# Substitutions in a nanobody against a bacterial winged helix-turn-helix regulator

A helical surface that mixes acidic, polar and greasy side chains poses a problem for a binder, which must cover the nonpolar patches without leaving nearby charges unpaired. The site examined here, on a bacterial winged helix-turn-helix transcriptional regulator, was of this kind, and the binder was a 124-residue nanobody. All structures and binding outcomes were predicted from models of the complex, and none was measured.

Target sequence: MPKTRHWKGRDDNSLLLAEKKAGILKALAHPIRITVFEVLANGEKTVGELVDLLGEKNANTSRHLAVMRAAGLVETSKEGLNVHYSIKLPCLIPLLSFLDDGVCKIADEQSKMAELLSAKGAK

Starting nanobody: QVQLQESGGGLVQAGGSLRLSCAASGRTSSIRAMGWFRQAPGKEREFVATVSMSLGFTVYADFVKGRFTLSRDNAKNMVYLQMNSLKPEDTAVYYCGAARRMLLLSELENYDYWGQGTQVTVSS

Here is the predicted structure of the unmutated complex.
Amino acid sequence: MPKTRHWKGRDDNSLLLAEKKAGILKALAHPIRITVFEVLANGEKTVGELVDLLGEKNANTSRHLAVMRAAGLVETSKEGLNVHYSIKLPCLIPLLSFLDDGVCKIADEQSKMAELLSAKGAK
Amino acid sequence: QVQLQESGGGLVQAGGSLRLSCAASGRTSSIRAMGWFRQAPGKEREFVATVSMSLGFTVYADFVKGRFTLSRDNAKNMVYLQMNSLKPEDTAVYYCGAARRMLLLSELENYDYWGQGTQVTVSS
Repeated sequence: MPKTRHWKGRDDNSLLLAEKKAGILKALAHPIRITVFEVLANGEKTVGELVDLLGEKNANTSRHLAVMRAAGLVETSKEGLNVHYSIKLPCLIPLLSFLDDGVCKIADEQSKMAELLSAKGAK
Repeated sequence: QVQLQESGGGLVQAGGSLRLSCAASGRTSSIRAMGWFRQAPGKEREFVATVSMSLGFTVYADFVKGRFTLSRDNAKNMVYLQMNSLKPEDTAVYYCGAARRMLLLSELENYDYWGQGTQVTVSS
């Protein structure tokens, strides 16, 4: 059994679940890894295809993919001689879509404020 | 706000070709993807093709793969749908859509802006 620390009266299972959730979120918390996830949500890709799409060095792309694979976000499969990456946790798609909605809302409020200030300046 | 304007629709014989264009104007810096959906009479609007404006990768519906080619002109915020080997079942109003999100680009609900549509009619 894993040894866990009690976090202000929480039981061992609650702490373990929080640690698991945090691990998943940390693996997504990078612009390159968010972008990789977005691309893979729309279809499988090889490392070479991701390198080309991202414009990043092969070693850097591979490092980010390793982080995502270790956290269980993506998986690999062989198709002939090619290795394809795909999403392992499609349940994260709604989470990222909700985050996109938040980003869009922030952008919309900034545009509305700028438009209002412009109109006020004219009067 | 973003405005989308389609062009290039029309009447064509089966086996023919058409090229649809869509131009985006307004606050185009927020657009992550642009694509095409179509709606035949009495049917629901369905996904045809989309392209990531920044990354350039494309997604095609299974029924159009190999016959249609989507391309982009990022500098002009335009996309083009080259439609070859047209069939009567391709008859529909074709709508240009623009999305502020990259996820689930084949899903209608993820598109924030729409054009008025352009009619494509393929006669036998």

Residues are numbered sequentially along each chain, not by an antibody scheme. Each trial altered the running best, initially the starting nanobody, and was compared with it.

## 1. L55→T

Binder L55, in CDR2, packed against target T35. The predicted consequence of L55→T was weaker binding, and the starting design was kept. The variant could not be placed reliably on the target, so its contacts were unknown. Threonine, shorter and more polar, may have covered this patch less well.

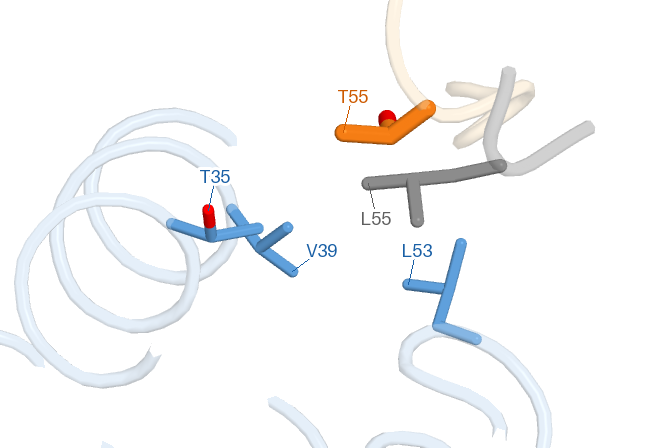
L55→T beside target T35, V39 and L53, with the old side chain in gray, the new one in orange and target residues in blue. The close-ups each come from a single predicted structure, whose polar contacts are dashed; the text goes by what most predictions agree on, which may be fewer bonds.

## 2. F57→V

Binder F57, also in CDR2, lay against target V39, N42 and L53. With F57→V, modelled affinity declined from the running best, and the substitution was dropped. Valine still touched target V39 and L53 but not N42, suggesting that it was too short to fill the space.

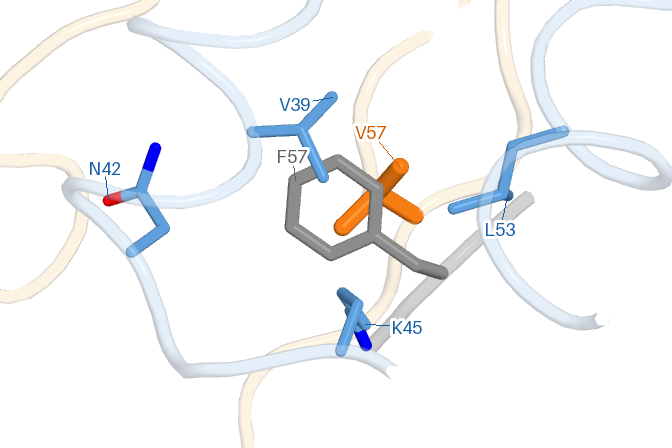
F57→V with target V39, N42, K45 and L53.

## 3. L55→F

L55→F put an aromatic ring in place of the binder leucine that rested on target T35. Set against the running best, the variant came out behind in predicted affinity, so leucine stayed. Phenylalanine touched both T35 and L53 of the target. The added contact did not explain the decline, though the flat ring may have fitted less well than leucine.

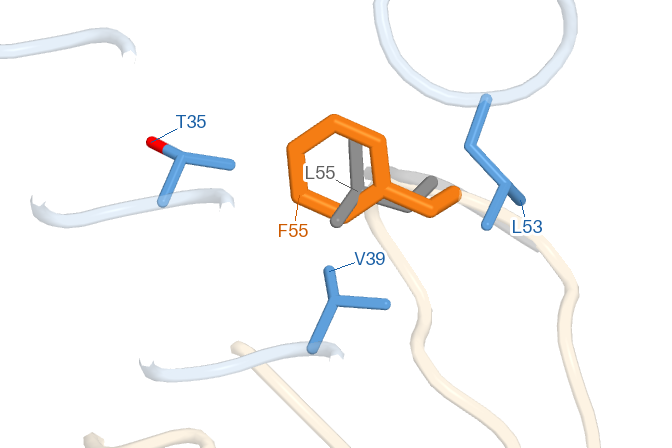
L55→F with target T35, V39 and L53.

## 4. R100→K

Binder R100, in CDR3, packed on target C104 and formed a salt bridge with target D108. R100→K had essentially no computed effect on binding, and arginine was retained. Lysine made no persistent contact with the target. That particular salt bridge therefore seemed dispensable, at least while a long, positive side chain remained.

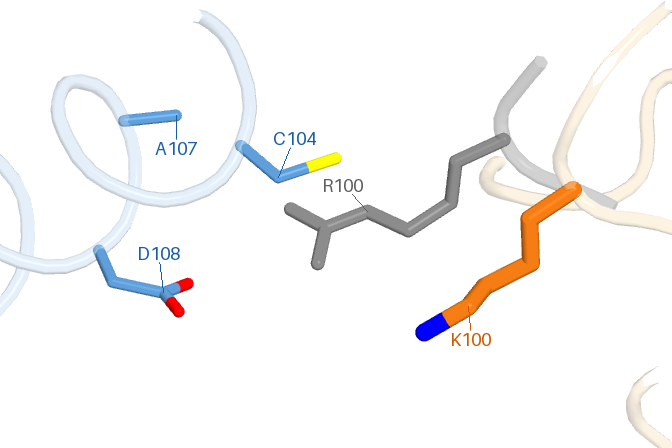
R100→K with target C104, A107 and D108.

## 5. L55→F and L104→P

This trial paired L55→F, at the contact with target T35, with L104→P, at a CDR3 leucine that packed on target I93. Predicted affinity was compromised, and neither substitution was kept. No dependable bound arrangement emerged. Proline restricts the backbone and may have distorted the loop, but L55→F had been unfavorable alone, so proline's share was unknown.

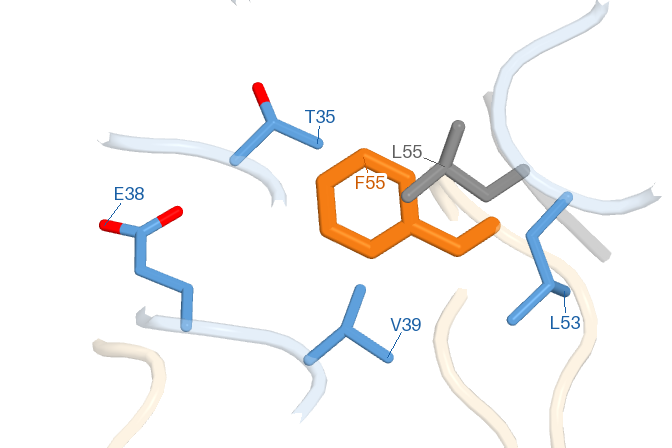
L55→F with target T35, E38, V39 and L53.

## 6. F57→M

F57→M replaced the binder ring that contacted target V39, N42 and L53. Predicted binding strengthened as a result, and the variant became the running best. Methionine kept all three contacts and also reached target K45. It probably offered more reach than valine while conforming to the surface more readily than phenylalanine.

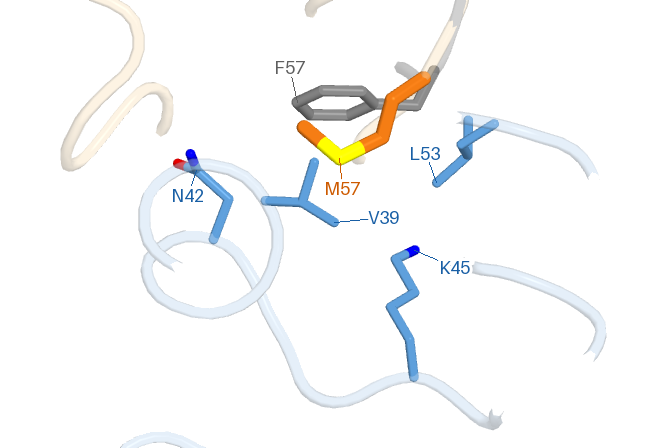
F57→M with target V39, N42, K45 and L53.

## 7. L105→T

Binder L105, in CDR3, packed against target N42 and hydrogen-bonded to it through the backbone. L105→T brought a steep decline in modelled affinity and was discarded. The model gave no trustworthy placement. Threonine is short and branches next to the backbone, so it may have both reduced packing and disturbed the loop shape behind the hydrogen bond.

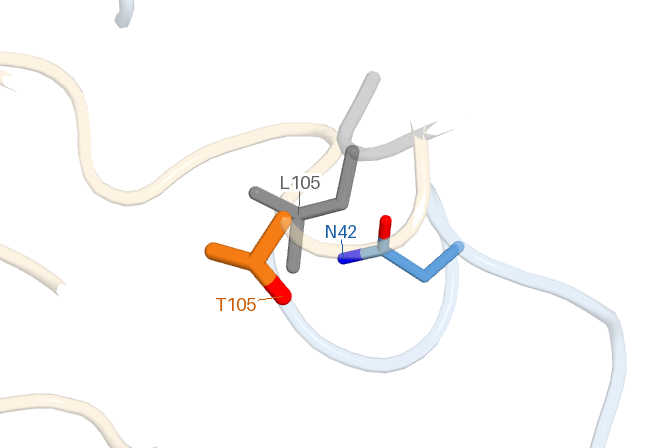
L105→T with target N42.

## 8. L103→G and L105→M

Binder L103 packed on target E38, L96 and S97, while binder L105 engaged target N42. With L103→G and L105→M together, predicted affinity came out ahead of the running best, and both were carried forward.

G103 formed a backbone hydrogen bond to target N42, and M105 kept both interactions of the old leucine. Target D100 gained a salt bridge from binder R32 and a backbone hydrogen bond from binder M102, and binder R101 now packed on target S97. Meanwhile, binder M57 lost target N42 and K45, and binder R100 no longer packed on target C104. Glycine may have let CDR3 settle differently, but neither substitution was tested alone.

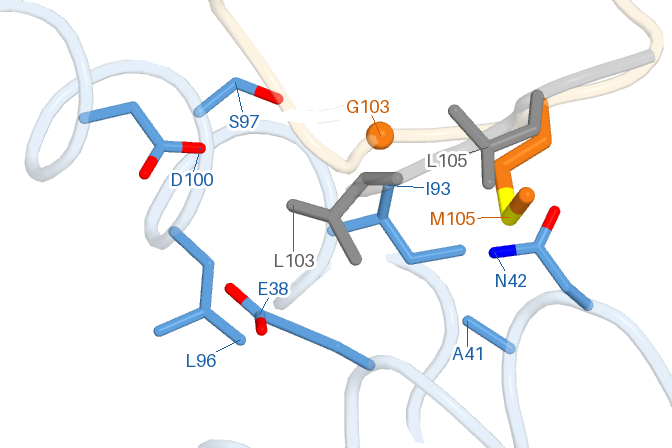
L103→G and L105→M with target E38, A41, N42, I93, L96, S97 and D100.

## 9. R32→G

Binder R32, in CDR1, formed salt bridges with target E38 and D100. The computed effect of R32→G on binding was unfavorable, so arginine stayed. Glycine had no lasting target contact. Binder R101 picked up a salt bridge to target D100 but left target S97, and the links from binder R27 to target D108 and binder M102 to target D100 disappeared. R32 probably steadied this network as well as pairing with two acids.

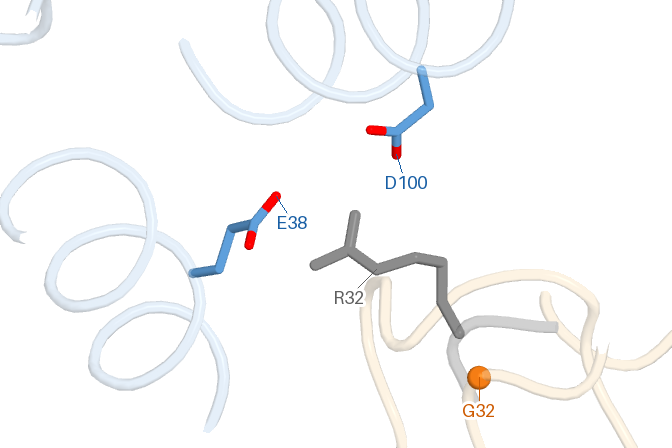
R32→G with target E38 and D100.

## 10. R100→S

By this stage, binder R100 only grazed target D100 and C104. R100→S severely compromised predicted affinity and was not adopted. Serine held no stable contact, although binder R101 gained packing on target D101 and binder M102 gained contacts with target I93 and S97. These contacts did not account for the loss. Since lysine had been tolerated in an earlier design, positive charge near the acidic helix, or a long side chain supporting CDR3, may have mattered.

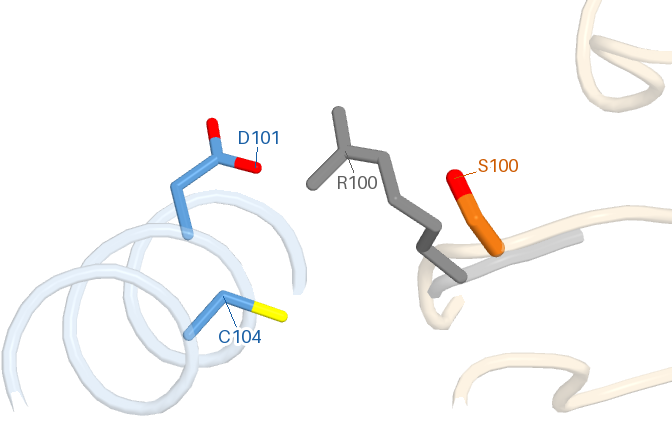
R100→S with target D101 and C104.

## 11. R32→T and L55→H

R32→T replaced the binder arginine that bridged target E38 and D100, and L55→H replaced the leucine on target T35. The modelled consequence was much weaker binding, and the running best stood. Binder T32 only brushed target D100, while binder H55 packed on target T35 and V39. Binder M57, R101 and M102 gained packing, but binder L104 lost target I93. The missing salt bridges and a more polar residue at 55 could both have contributed.

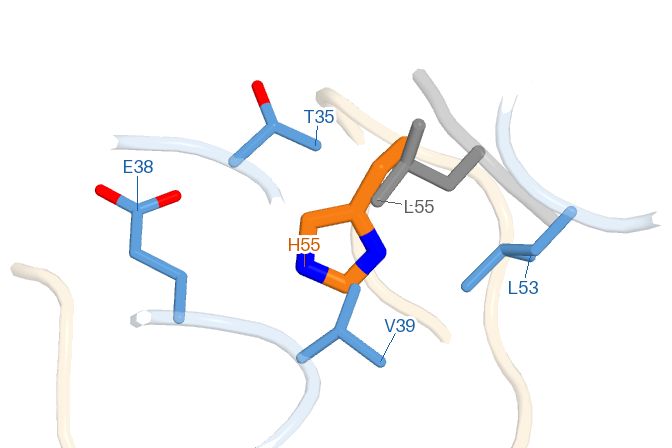
L55→H with target T35, E38, V39 and L53.

## 12. V59→N and M102→R

Binder V59, in CDR2, had marginal contact with target N42. Binder M102 packed on target E38 and made a backbone hydrogen bond to target D100. With V59→N and M102→R, predicted affinity fell far below the running best, and both were dropped. The binding geometry was too uncertain to interpret. Arginine may have fitted methionine's space poorly despite the nearby acids, but the two effects could not be separated.

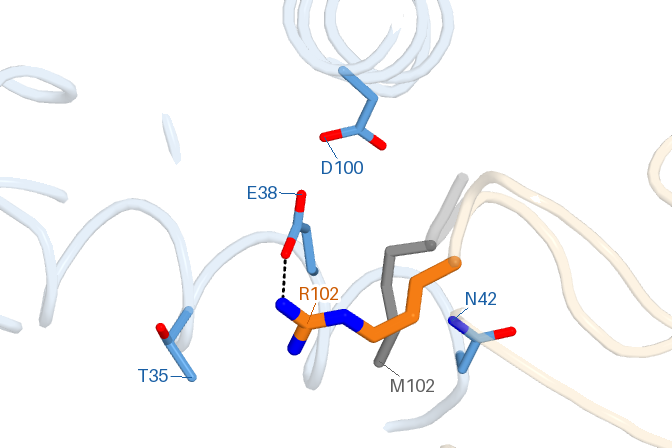
M102→R with target T35, E38, N42 and D100.

## 13. M57→L

Binder M57 now packed on target V39 and L53. Set against the running best, the M57→L variant came out about even in computed affinity, and methionine was retained. Leucine made the same contacts. Together with the earlier valine and phenylalanine results, this suggested a preference for a nonaromatic, hydrophobic side chain longer than valine.

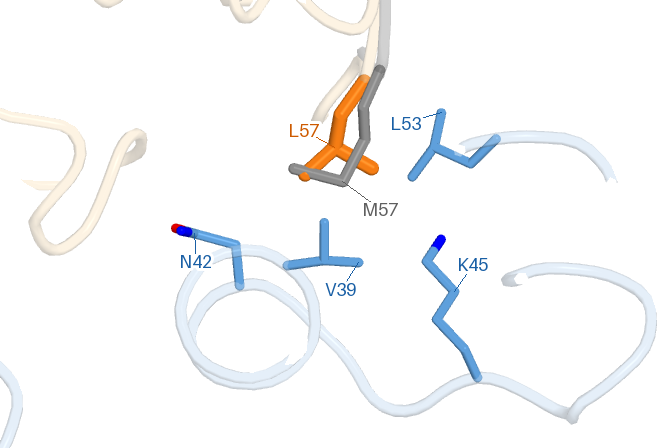
M57→L with target V39, N42, K45 and L53.

## 14. L104→M and S106→D

Binder L104 packed on target I93, and binder S106, also in CDR3, lightly touched target N42. The joint effect of L104→M and S106→D on predicted binding was unfavorable, so neither was kept. M104 contacted target A41 as well as I93, while D106 stayed peripheral. The contacts offered no clear cause. Added negative charge near an acidic surface was one possibility, and a poorer fit of methionine another.

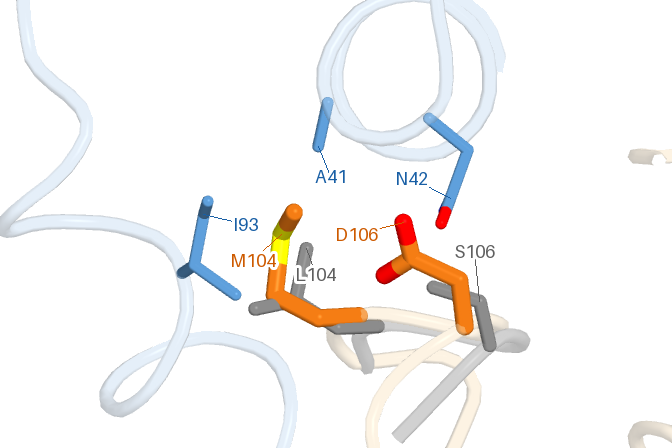
L104→M and S106→D with target A41, N42 and I93.

## 15. R101→Y

Binder R101 packed on target S97 and D100 and formed a salt bridge with target D101. R101→Y greatly compromised modelled affinity and was set aside. Tyrosine still packed on target D100 but offered target D101 only a hydrogen bond. Binder R32 lost both salt bridges, and binder M102 lost its hydrogen bond to target D100. The neutral ring apparently removed one charge pair and unsettled its neighbors.

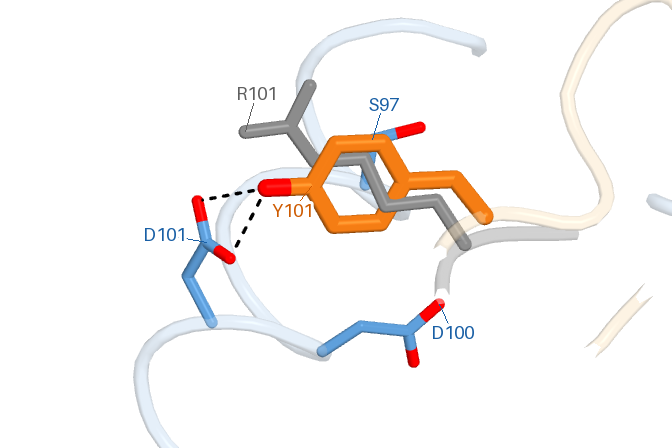
R101→Y with target S97, D100 and D101.

## 16. R27→S and R32→K

In CDR1, binder R27 now paired with target D108, and binder R32 with target E38 and D100. R27→S and R32→K together weakened predicted binding, leaving the running best unchanged. Neither new residue contacted the target consistently. Binder M102 gained packing on target V39 but lost its hydrogen bond to target D100. Lysine may have been less able than arginine's broad guanidinium group to span two acids, although losing R27 could also have explained the decline.

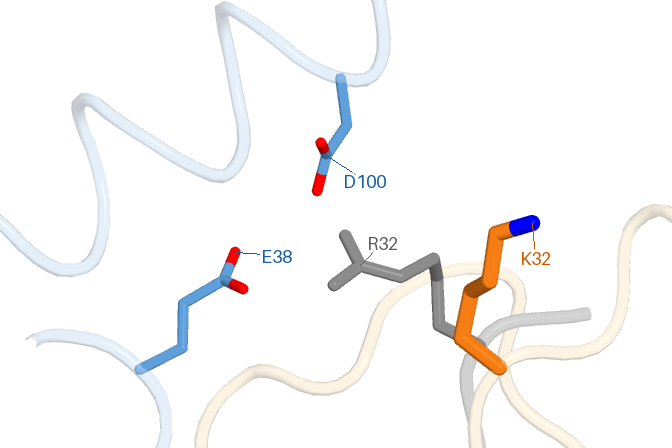
R32→K with target E38 and D100.

## 17. G103→R

Binder G103 hydrogen-bonded to target N42 through its backbone. With G103→R, computed affinity declined sharply from the running best, so glycine stayed.

Arginine packed on target E38 and L96, formed salt bridges with target E38 and D100, and hydrogen-bonded to target S97 and the L96 backbone. Binder M57 and R101 also gained contacts. However, the backbone bond from position 103 to target N42 was gone, binder R27 and R32 lost their bridges to target D108 and D100 respectively, and binder L55 left target T35. The bulky side chain probably competed with R32 and shifted the binder, so its contacts came at the expense of others.

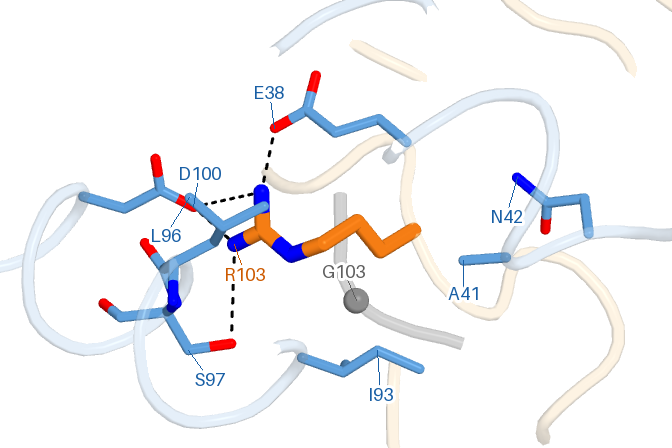
G103→R with target E38, A41, N42, I93, L96, S97 and D100.

## What the target favored

The best design overall came from trial 8 and carried F57→M, L103→G and L105→M. It was predicted to bind far better than the starting nanobody, and its modelled interface was of moderate confidence.

Final nanobody: QVQLQESGGGLVQAGGSLRLSCAASGRTSSIRAMGWFRQAPGKEREFVATVSMSLGMTVYADFVKGRFTLSRDNAKNMVYLQMNSLKPEDTAVYYCGAARRMGLMSELENYDYWGQGTQVTVSS

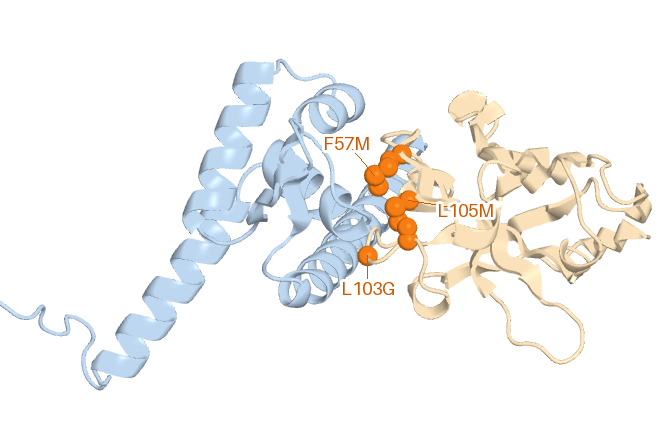
The final complex, with the target in pale blue, the binder in pale orange and the side chains that differ from the start as orange spheres.

The predictions favored arginines facing the target's acids: binder R32 at E38 and D100, and binder R101 at D101. Binder R27 paired with target D108, though its contribution was never isolated. Binder position 100 appeared to need a long, positive side chain despite little direct contact.

The preferred packing residues were aliphatic: leucine at binder 55 against target T35, and methionine or leucine at binder 57 against target V39 and L53. Binder M102 on target E38 and binder L104 on target I93 completed the packing, but were varied only in pairs with other positions. Glycine at binder 103 and methionine at 105 were favored together, both presenting backbone hydrogen bonds to target N42.

The predictions argued against threonine or phenylalanine at binder 55, valine at 57, threonine at 105, arginine at 103, and neutral replacements at 32, 100 or 101. Additional contacts were a poor guide to predicted affinity, particularly when they displaced existing salt bridges and backbone hydrogen bonds.